Q: The target is a DUF2283 domain-containing protein from Brevibacillus laterosporus: MKQIPRKIYYDKGTGTVLLDTGESVGSVFEETIEQGLESYSVLIGRAPETVGCVRLEYGQYSEYFAQGYAYRVNAETGNVEWEIPPVEESEN

The starting design is an 87-residue minibinder: SREKEIKEYEKFLEKLEDLQKELSKKGIETITDEEFRKLIKEISKNMDGGFKYYDKNPYYKNGNVIPKLILQILIDKMKFALRKLKQ

Folding the sequences together gives this model.
Amino acid sequence: MKQIPRKIYYDKGTGTVLLDTGESVGSVFEETIEQGLESYSVLIGRAPETVGCVRLEYGQYSEYFAQGYAYRVNAETGNVEWEIPPVEESEN
Amino acid sequence: SREKEIKEYEKFLEKLEDLQKELSKKGIETITDEEFRKLIKEISKNMDGGFKYYDKNPYYKNGNVIPKLILQILIDKMKFALRKLKQ
Repeated sequence: MKQIPRKIYYDKGTGTVLLDTGESVGSVFEETIEQGLESYSVLIGRAPETVGCVRLEYGQYSEYFAQGYAYRVNAETGNVEWEIPPVEESEN
Repeated sequence: SREKEIKEYEKFLEKLEDLQKELSKKGIETITDEEFRKLIKEISKNMDGGFKYYDKNPYYKNGNVIPKLILQILIDKMKFALRKLKQ
């Protein structure tokens, strides 16, 4: 049984997320980044040099994804940046 | 076998495309995450594995799933997987 990590494709100029592939489990094949650019409908037709990709580890940030926090990709670092609401704690 | 795996994937792809058409016909823009997971589980129940699909932005609107986007990703993945199996 294969565990296929999440890949996030983004616009290199802005960091805008174009595609989040999600994670997969089963008898599936993991596409390469290049194969993804040629296979995913939302990516086909974009100039490849304008699209970046972040390949996460399987399970990475699973709690943040589960909570539905907003995120973007920092176009300069290639890292995912999360918008996690502050948790107000009572200070006594 | 590889032939069995191809048949399972072809059937799953057909059901994904049918589900996408059904939701589009009904004008369904969002559904709950639980209902979407039920739909995917049902159409994949005869496969040896399952798909862990998305639970996140950009595929959520007001806490619900936007199935059109996720289904297209799954369809694209299955088409790729079938091409690899048939080579």

How does it sit?

A: Binder helix 3 supplies much of the interface. Gln72 and Asp76 hydrogen-bond to target Ser41, while Phe80, Ala81, Lys84 and Leu85 gather around target Phe29. Every structure and binding outcome here is computed, not measured.

Q: Is Asp76Asn with Leu85Val favourable for the binder?

A: Asp76 bonds to target Ser41, and Leu85 touches target Phe29. The prediction is strongly unfavourable. No reliable pose emerges, so contacts cannot explain it.

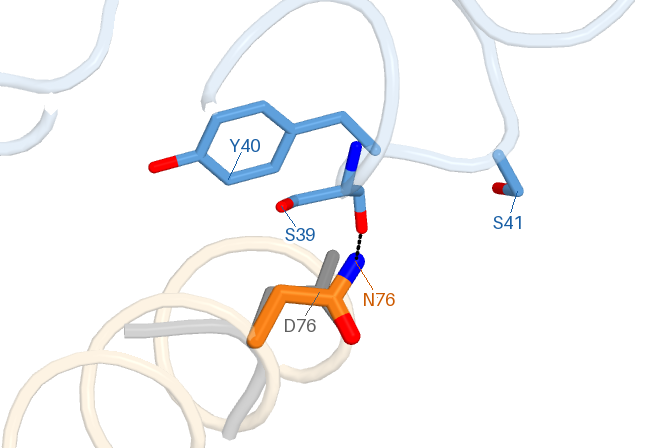
Asp76Asn, with the old side chain gray, the new orange, and target Ser39, Tyr40 and Ser41 blue. Here and below, any dashes link polar atoms that lie close in one sampled model; a bond that most other predictions lack is treated as absent in the text.

Q: Would Gly49Ala with Tyr54Trp destabilise the complex?

A: Loop residue Gly49 grazes target Gly26; Tyr54, on strand 2, grazes target Arg6 and Glu23. Predicted stability stays about the same. Neither replacement makes firm contact, perhaps explaining the tolerance.

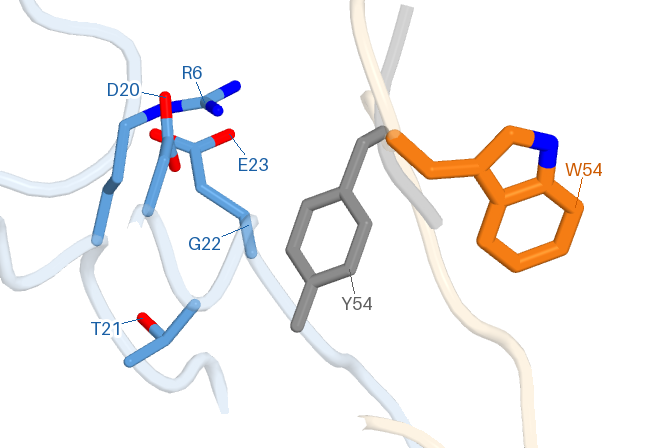
Tyr54Trp with target Arg6 and Glu23.

Q: Would Asp55Tyr, Leu69Glu and Ala81Phe give a better binder?

A: Only Ala81 has a steady partner, target Phe29. A better binder is predicted, and this becomes the working design. Phe81 covers target Val28 and Phe29, plausibly burying more hydrophobic surface, though its effect is not isolated.

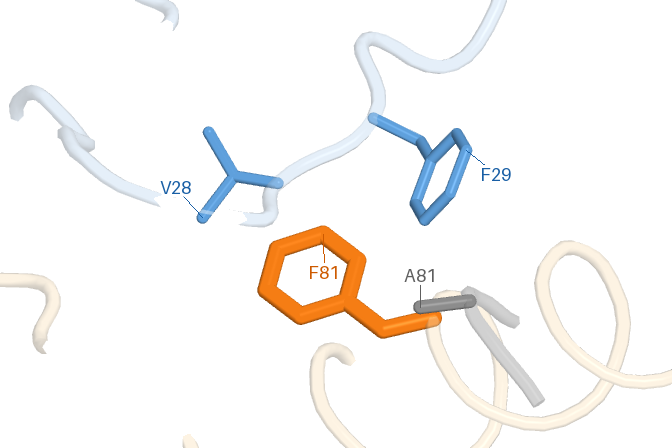
Ala81Phe with target Val28 and Phe29.

Q: Can Phe81Val, Arg83Asn and Leu85Phe out-bind that?

A: Phe81 and Leu85 share target Phe29, and Arg83 hydrogen-bonds to target Ser39. The variant is predicted to fall short. Val81 keeps only target Val28 and Asn83 loses the bond, which Phe85 apparently cannot offset.

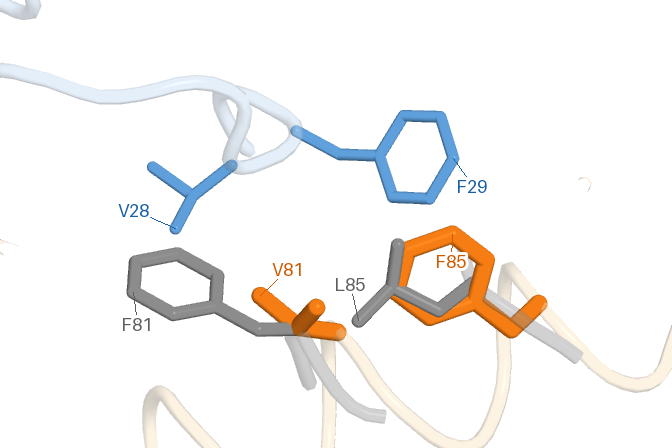
Phe81Val and Leu85Phe with target Val28 and Phe29.

Q: Weaker or stronger with Ile73Thr and Lys84Val?

A: On helix 3, Ile73 touches target Leu19 and Lys84 target Phe29. Modelled binding is stronger, so both mutations are kept. Thr73 meets target Tyr40, and Val84 stays on target Phe29. Compact side chains may fit better, but either could be responsible.

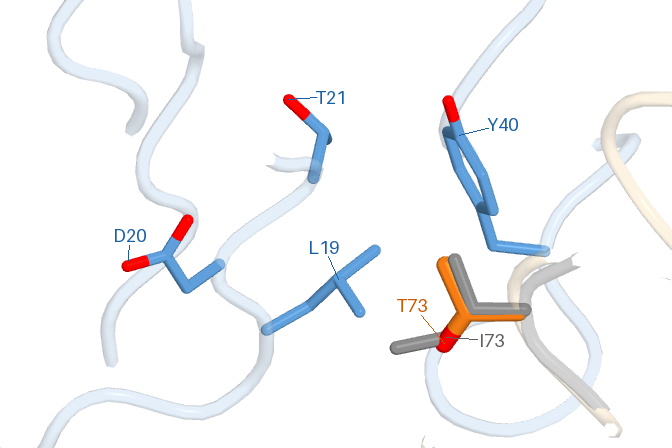
Ile73Thr with target Leu19 and Tyr40.

Q: True or false: Tyr54Glu, Asp76Met and Phe81Tyr cost binding.

A: Tyr54 now pairs backbones with target Glu23, Asp76 holds target Ser41, and Phe81 covers target Val28 and Phe29. True, the predicted loss is large. Tyr81 keeps its contacts, but Glu54 and Met76 lose their hydrogen bonds, a likely cause.

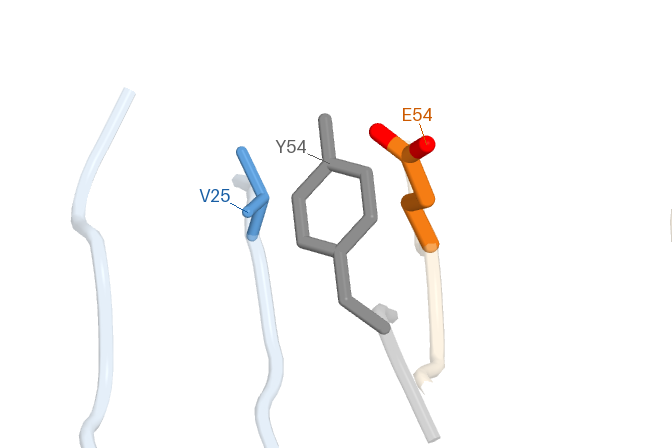
Tyr54Glu with target Val25, the old binder overlaid on the new pose.

Q: Are Gly49Asn, Phe81Asn and Val84Ile favourable together?

A: Gly49 brushes target Ser27; the others contact target Phe29. They are computed to be unfavourable. Both asparagines bond to target backbone and Ile84 keeps its contact, but the pose shifts and strand pairing rearranges. Those bonds probably cannot replace aromatic packing.

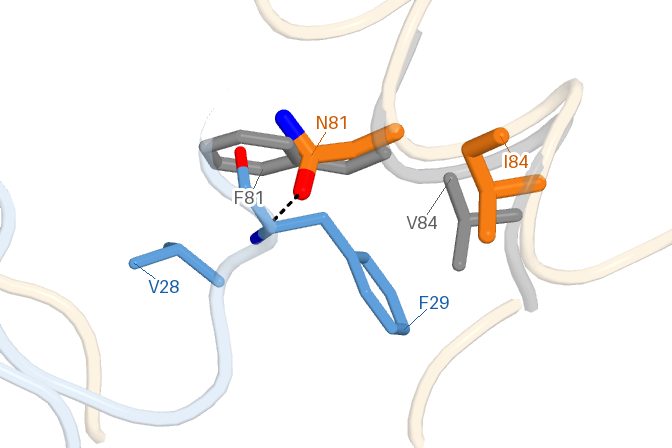
Phe81Asn and Val84Ile with target Val28 and Phe29.

Q: Would the loop mutations Lys56Gly and Pro58Thr destabilise the complex?

A: Lys56 rests on target Phe65 and Tyr71; Pro58 has no steady partner. Expected stability is about unchanged. Thr58 reaches target Val17 and Tyr71, perhaps offsetting the lost lysine contacts.

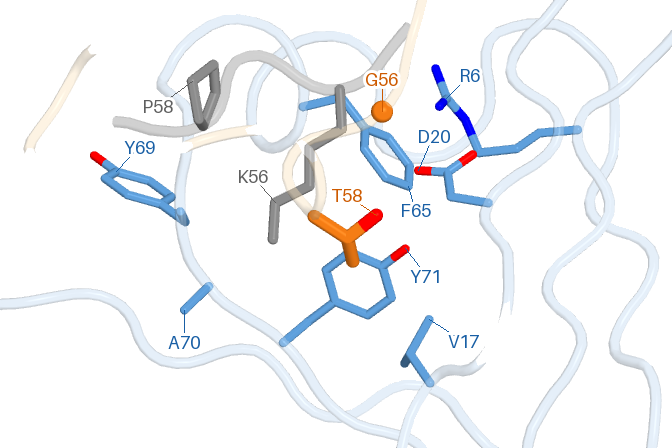
Lys56Gly and Pro58Thr with target Val17, Phe65 and Tyr71.

Q: Would Tyr54Glu, Lys56Arg, Phe80Ser and Phe81Tyr improve the binder?

A: Tyr54 lies against target Glu23, Lys56 against target Tyr71, and both phenylalanines against target Phe29. A far worse binder is predicted. Arg56 reaches target Asp20, and Ser80 and Tyr81 add hydrogen bonds, but packing lost at 54 and 80 probably matters more.

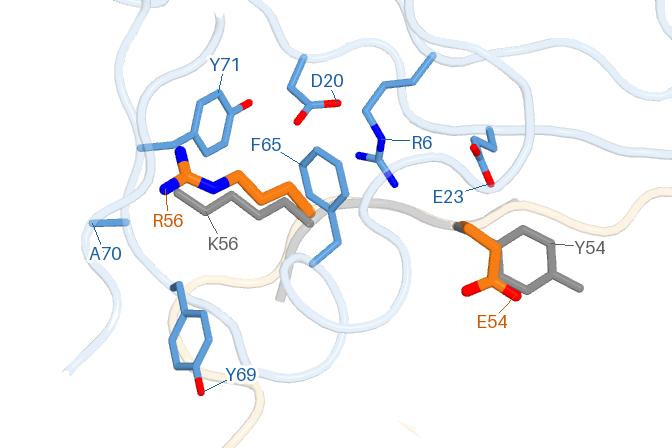
Lys56Arg and Tyr54Glu with target Asp20, Glu23 and Tyr71.

Q: Can Glu5Asn, Tyr55Thr, Asn57Met and Asp76Gln out-bind the working design?

A: Glu5, on helix 1, bonds to target Ser27 and Asp76 to target Ser41; the loop pair only skims the surface. Predicted binding falls far short. Gln76 keeps the backbone bond to target Ser41 but loses the side-chain one. The pose shifts and strand pairing breaks, probably adding to the cost.

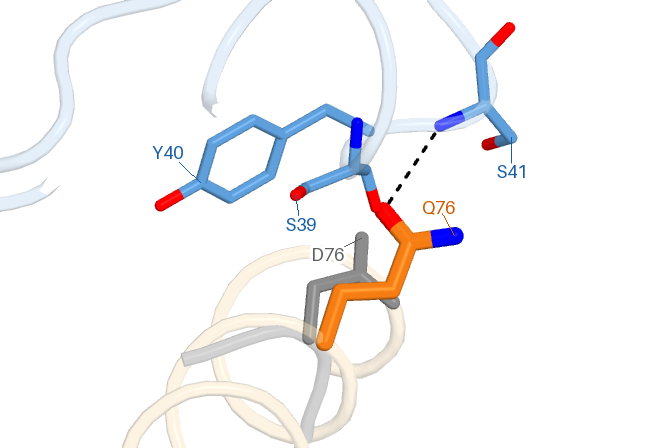
Asp76Gln with target Ser39, Tyr40 and Ser41.

Q: Weaker or stronger with Lys52Glu, Ile66Asp and Ile75Tyr?

A: Lys52 pairs backbones with target Val25; neither isoleucine has a steady target contact. Weaker, by prediction. The pairing survives, so contacts do not explain it; the binder's own fold may suffer.

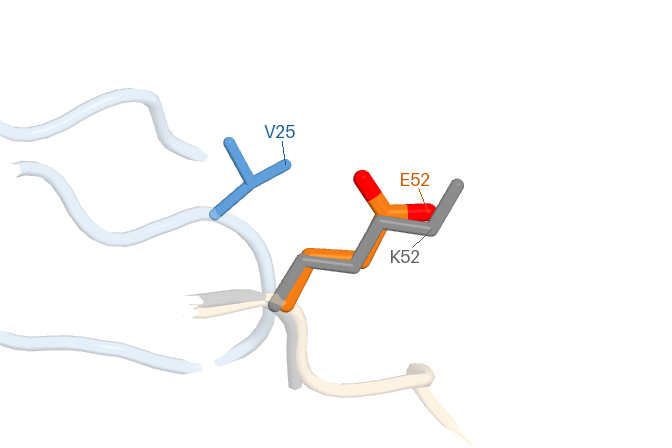
Lys52Glu with target Val25.

Q: True or false: Phe80Tyr with Phe81Leu costs binding.

A: Phe80 nestles among target Phe29, Glu30, Glu31 and Gln35, with Phe81 on target Val28 and Phe29. True, modelled binding drops sharply. Leu81 keeps its partners and Tyr80 bonds to target Gln35, but Gln72 releases target Ser41. The added hydroxyl may unseat the helix.

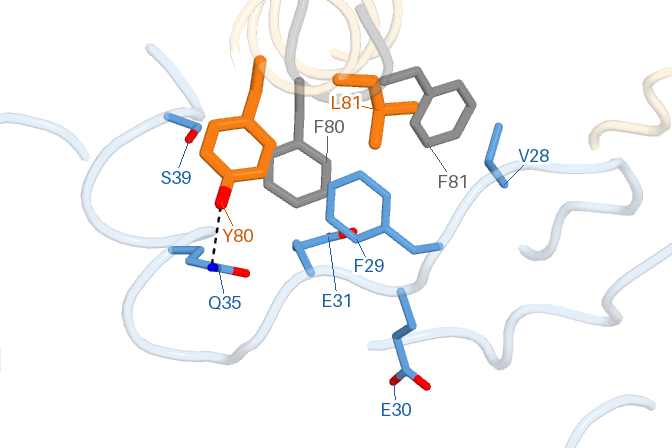
Phe80Tyr and Phe81Leu with target Val28, Phe29 and Gln35.

Q: Are Asp48Glu, Lys56Gly, Tyr59Lys and Met78Ile favourable?

A: Only Lys56 has steady partners, target Phe65 and Tyr71. The prediction is favourable, and all four join the working design. No new residue makes firm contact, but Gly50 pairs backbones with target Ser27 and Pro58 settles on target Tyr71, suggesting an indirect benefit.

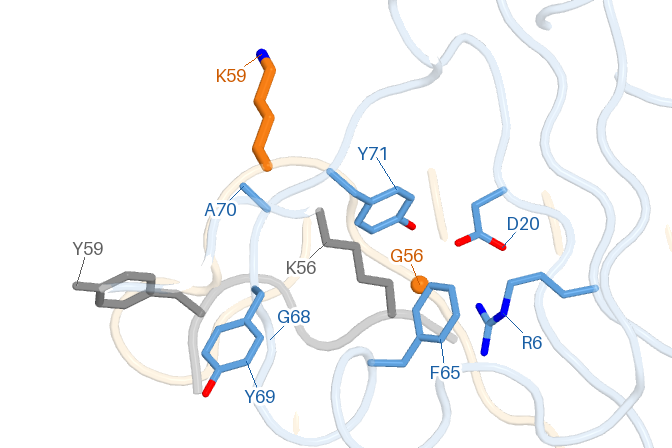
Lys56Gly and Tyr59Lys with target Asp20, Phe65 and Tyr71.

Q: Would Asn57Lys, Phe80Trp, Phe81Met and Leu85Lys destabilise the complex?

A: Asn57 grazes target Tyr71; the others surround target Phe29. Yes, destabilisation is expected. Trp80 adds target Ser39 and Lys85 bonds to target Ser27, yet Gly50 and Gln72 lose their bonds, possibly through crowding.

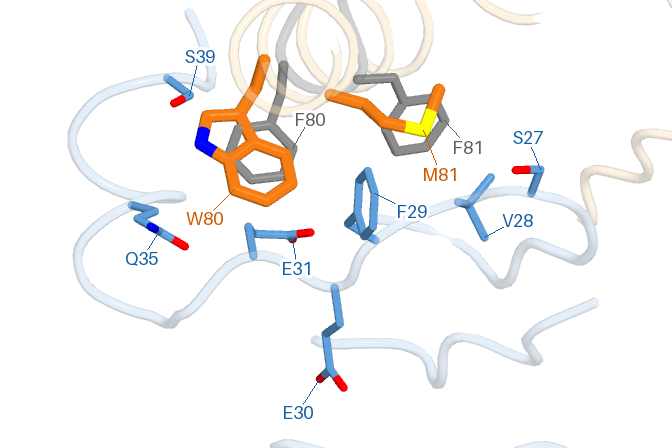
Phe80Trp and Phe81Met with target Val28, Phe29 and Ser39.

Q: Would Tyr55Glu, Thr73Met and Val84Phe make a better binder?

A: Tyr55 brushes target Arg6, Thr73 touches target Leu19 and Tyr40, and Val84 target Phe29. Predicted binding is far worse. Met73 adds target Thr21, but Gly50 and Gln72 again lose their bonds. The bulkier residues may hinder close seating.

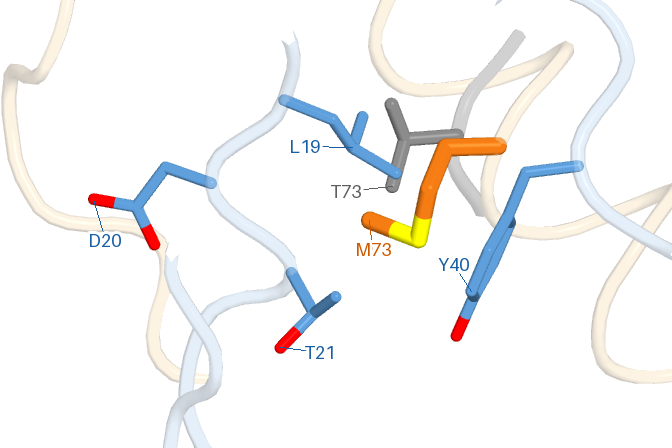
Thr73Met with target Leu19, Thr21 and Tyr40.

Q: Can Gly56Val, Lys61Pro and Val84Gln beat the working design?

A: Gly56 skims target Asp20, Lys61 skims target Gly68, and Val84 touches target Phe29. Computed binding falls short. Pro58 loses its packing against target Tyr71, perhaps because the loop stiffens, and polar Gln84 may suit target Phe29 less well.

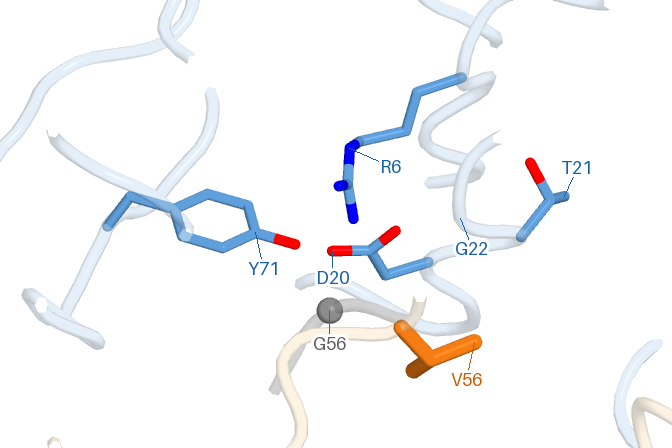
Gly56Val with target Arg6, Asp20 and Tyr71.

Q: Weaker or stronger with Glu5Arg, Tyr9Arg and Asp76Glu?

A: Glu5 and Tyr9 bond to target Ser27, and Asp76 to target Ser41. Much weaker in the model. Arg9 and Glu76 keep those partners, but Arg5, Gly50 and Gln72 lose their bonds. Glutamate's extra length may contribute, as may the arginines.

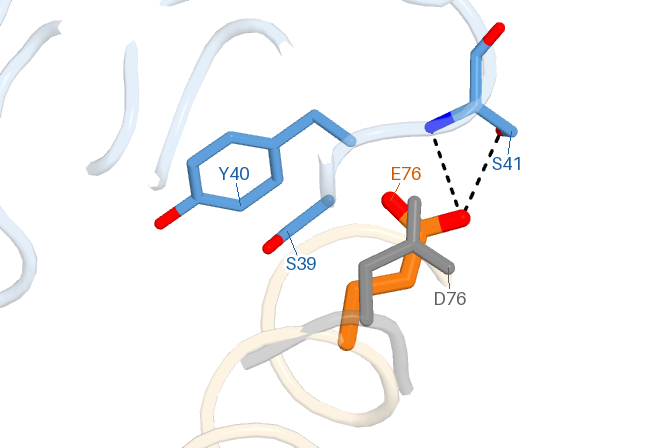
Asp76Glu with target Tyr40 and Ser41.

Q: True or false: Tyr54Asn, Asn57Met, Pro58Phe and Phe80Leu cost binding.

A: Tyr54 contacts target Glu23, Pro58 holds target Tyr71 while Asn57 grazes it, and Phe80 touches target Phe29. True, a large loss is predicted. Asn54 keeps only backbone bonds, Phe58 disengages and Leu80 misses target Phe29, so lost packing is a likely cause.

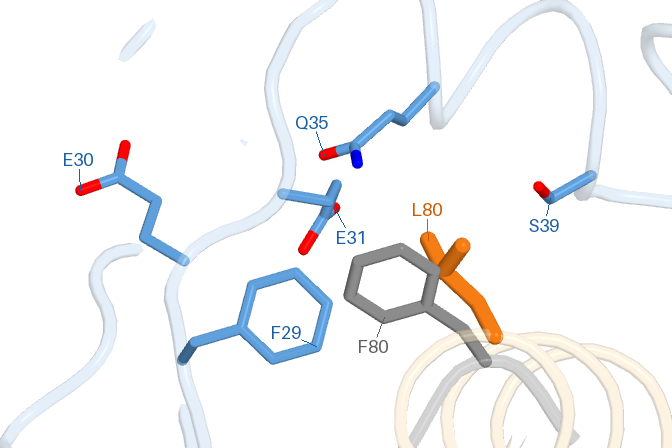
Phe80Leu with target Phe29, Glu31 and Gln35.

Q: Which design is best overall?

A: The one carrying Asp48Glu, Asp55Tyr, Lys56Gly, Tyr59Lys, Leu69Glu, Ile73Thr, Met78Ile, Ala81Phe and Lys84Val. It has a confidently modelled interface and is predicted to bind far better than the start: SREKEIKEYEKFLEKLEDLQKELSKKGIETITDEEFRKLIKEISKNMEGGFKYYYGNPKYKNGNVIPKEILQTLIDKIKFFLRVLKQ

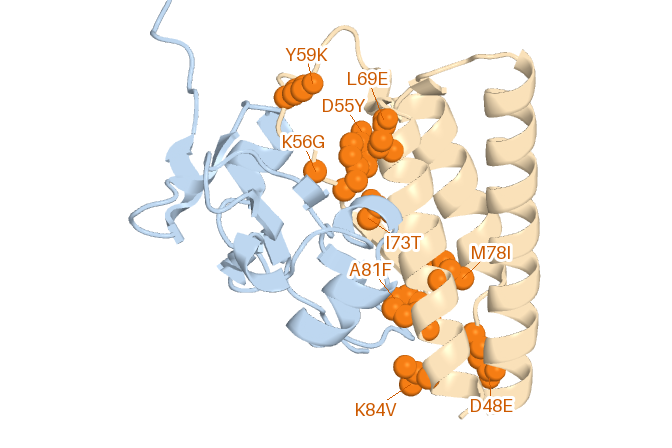
The final complex, target pale blue and binder pale orange, with changed side chains as orange spheres.

Q: What does this target want from a binder?

A: The predictions favour hydrophobic cover around target Val28 and Phe29: phenylalanine at binder positions 80 and 81, valine at 84 and leucine at 85. Near target Ser39 to Ser41, they favour compact Thr73 and hydrogen bonds from Gln72, Asp76, Lys77 and Arg83.

Binder Gly50, Lys52 and Tyr54 pair backbones with target Ser27, Val25 and Glu23, and an aromatic side chain seems preferred at 54. Glu5 and Tyr9 also hold target Ser27, while Pro58 rests on target Tyr71.

The predictions argue against replacing Asp76, Phe80 or Phe81, even conservatively, and against enlarging 73 or 84, though each such mutation comes with others. Extra hydrogen bonds do not appear to repay lost aromatic packing or disturbed strand pairing.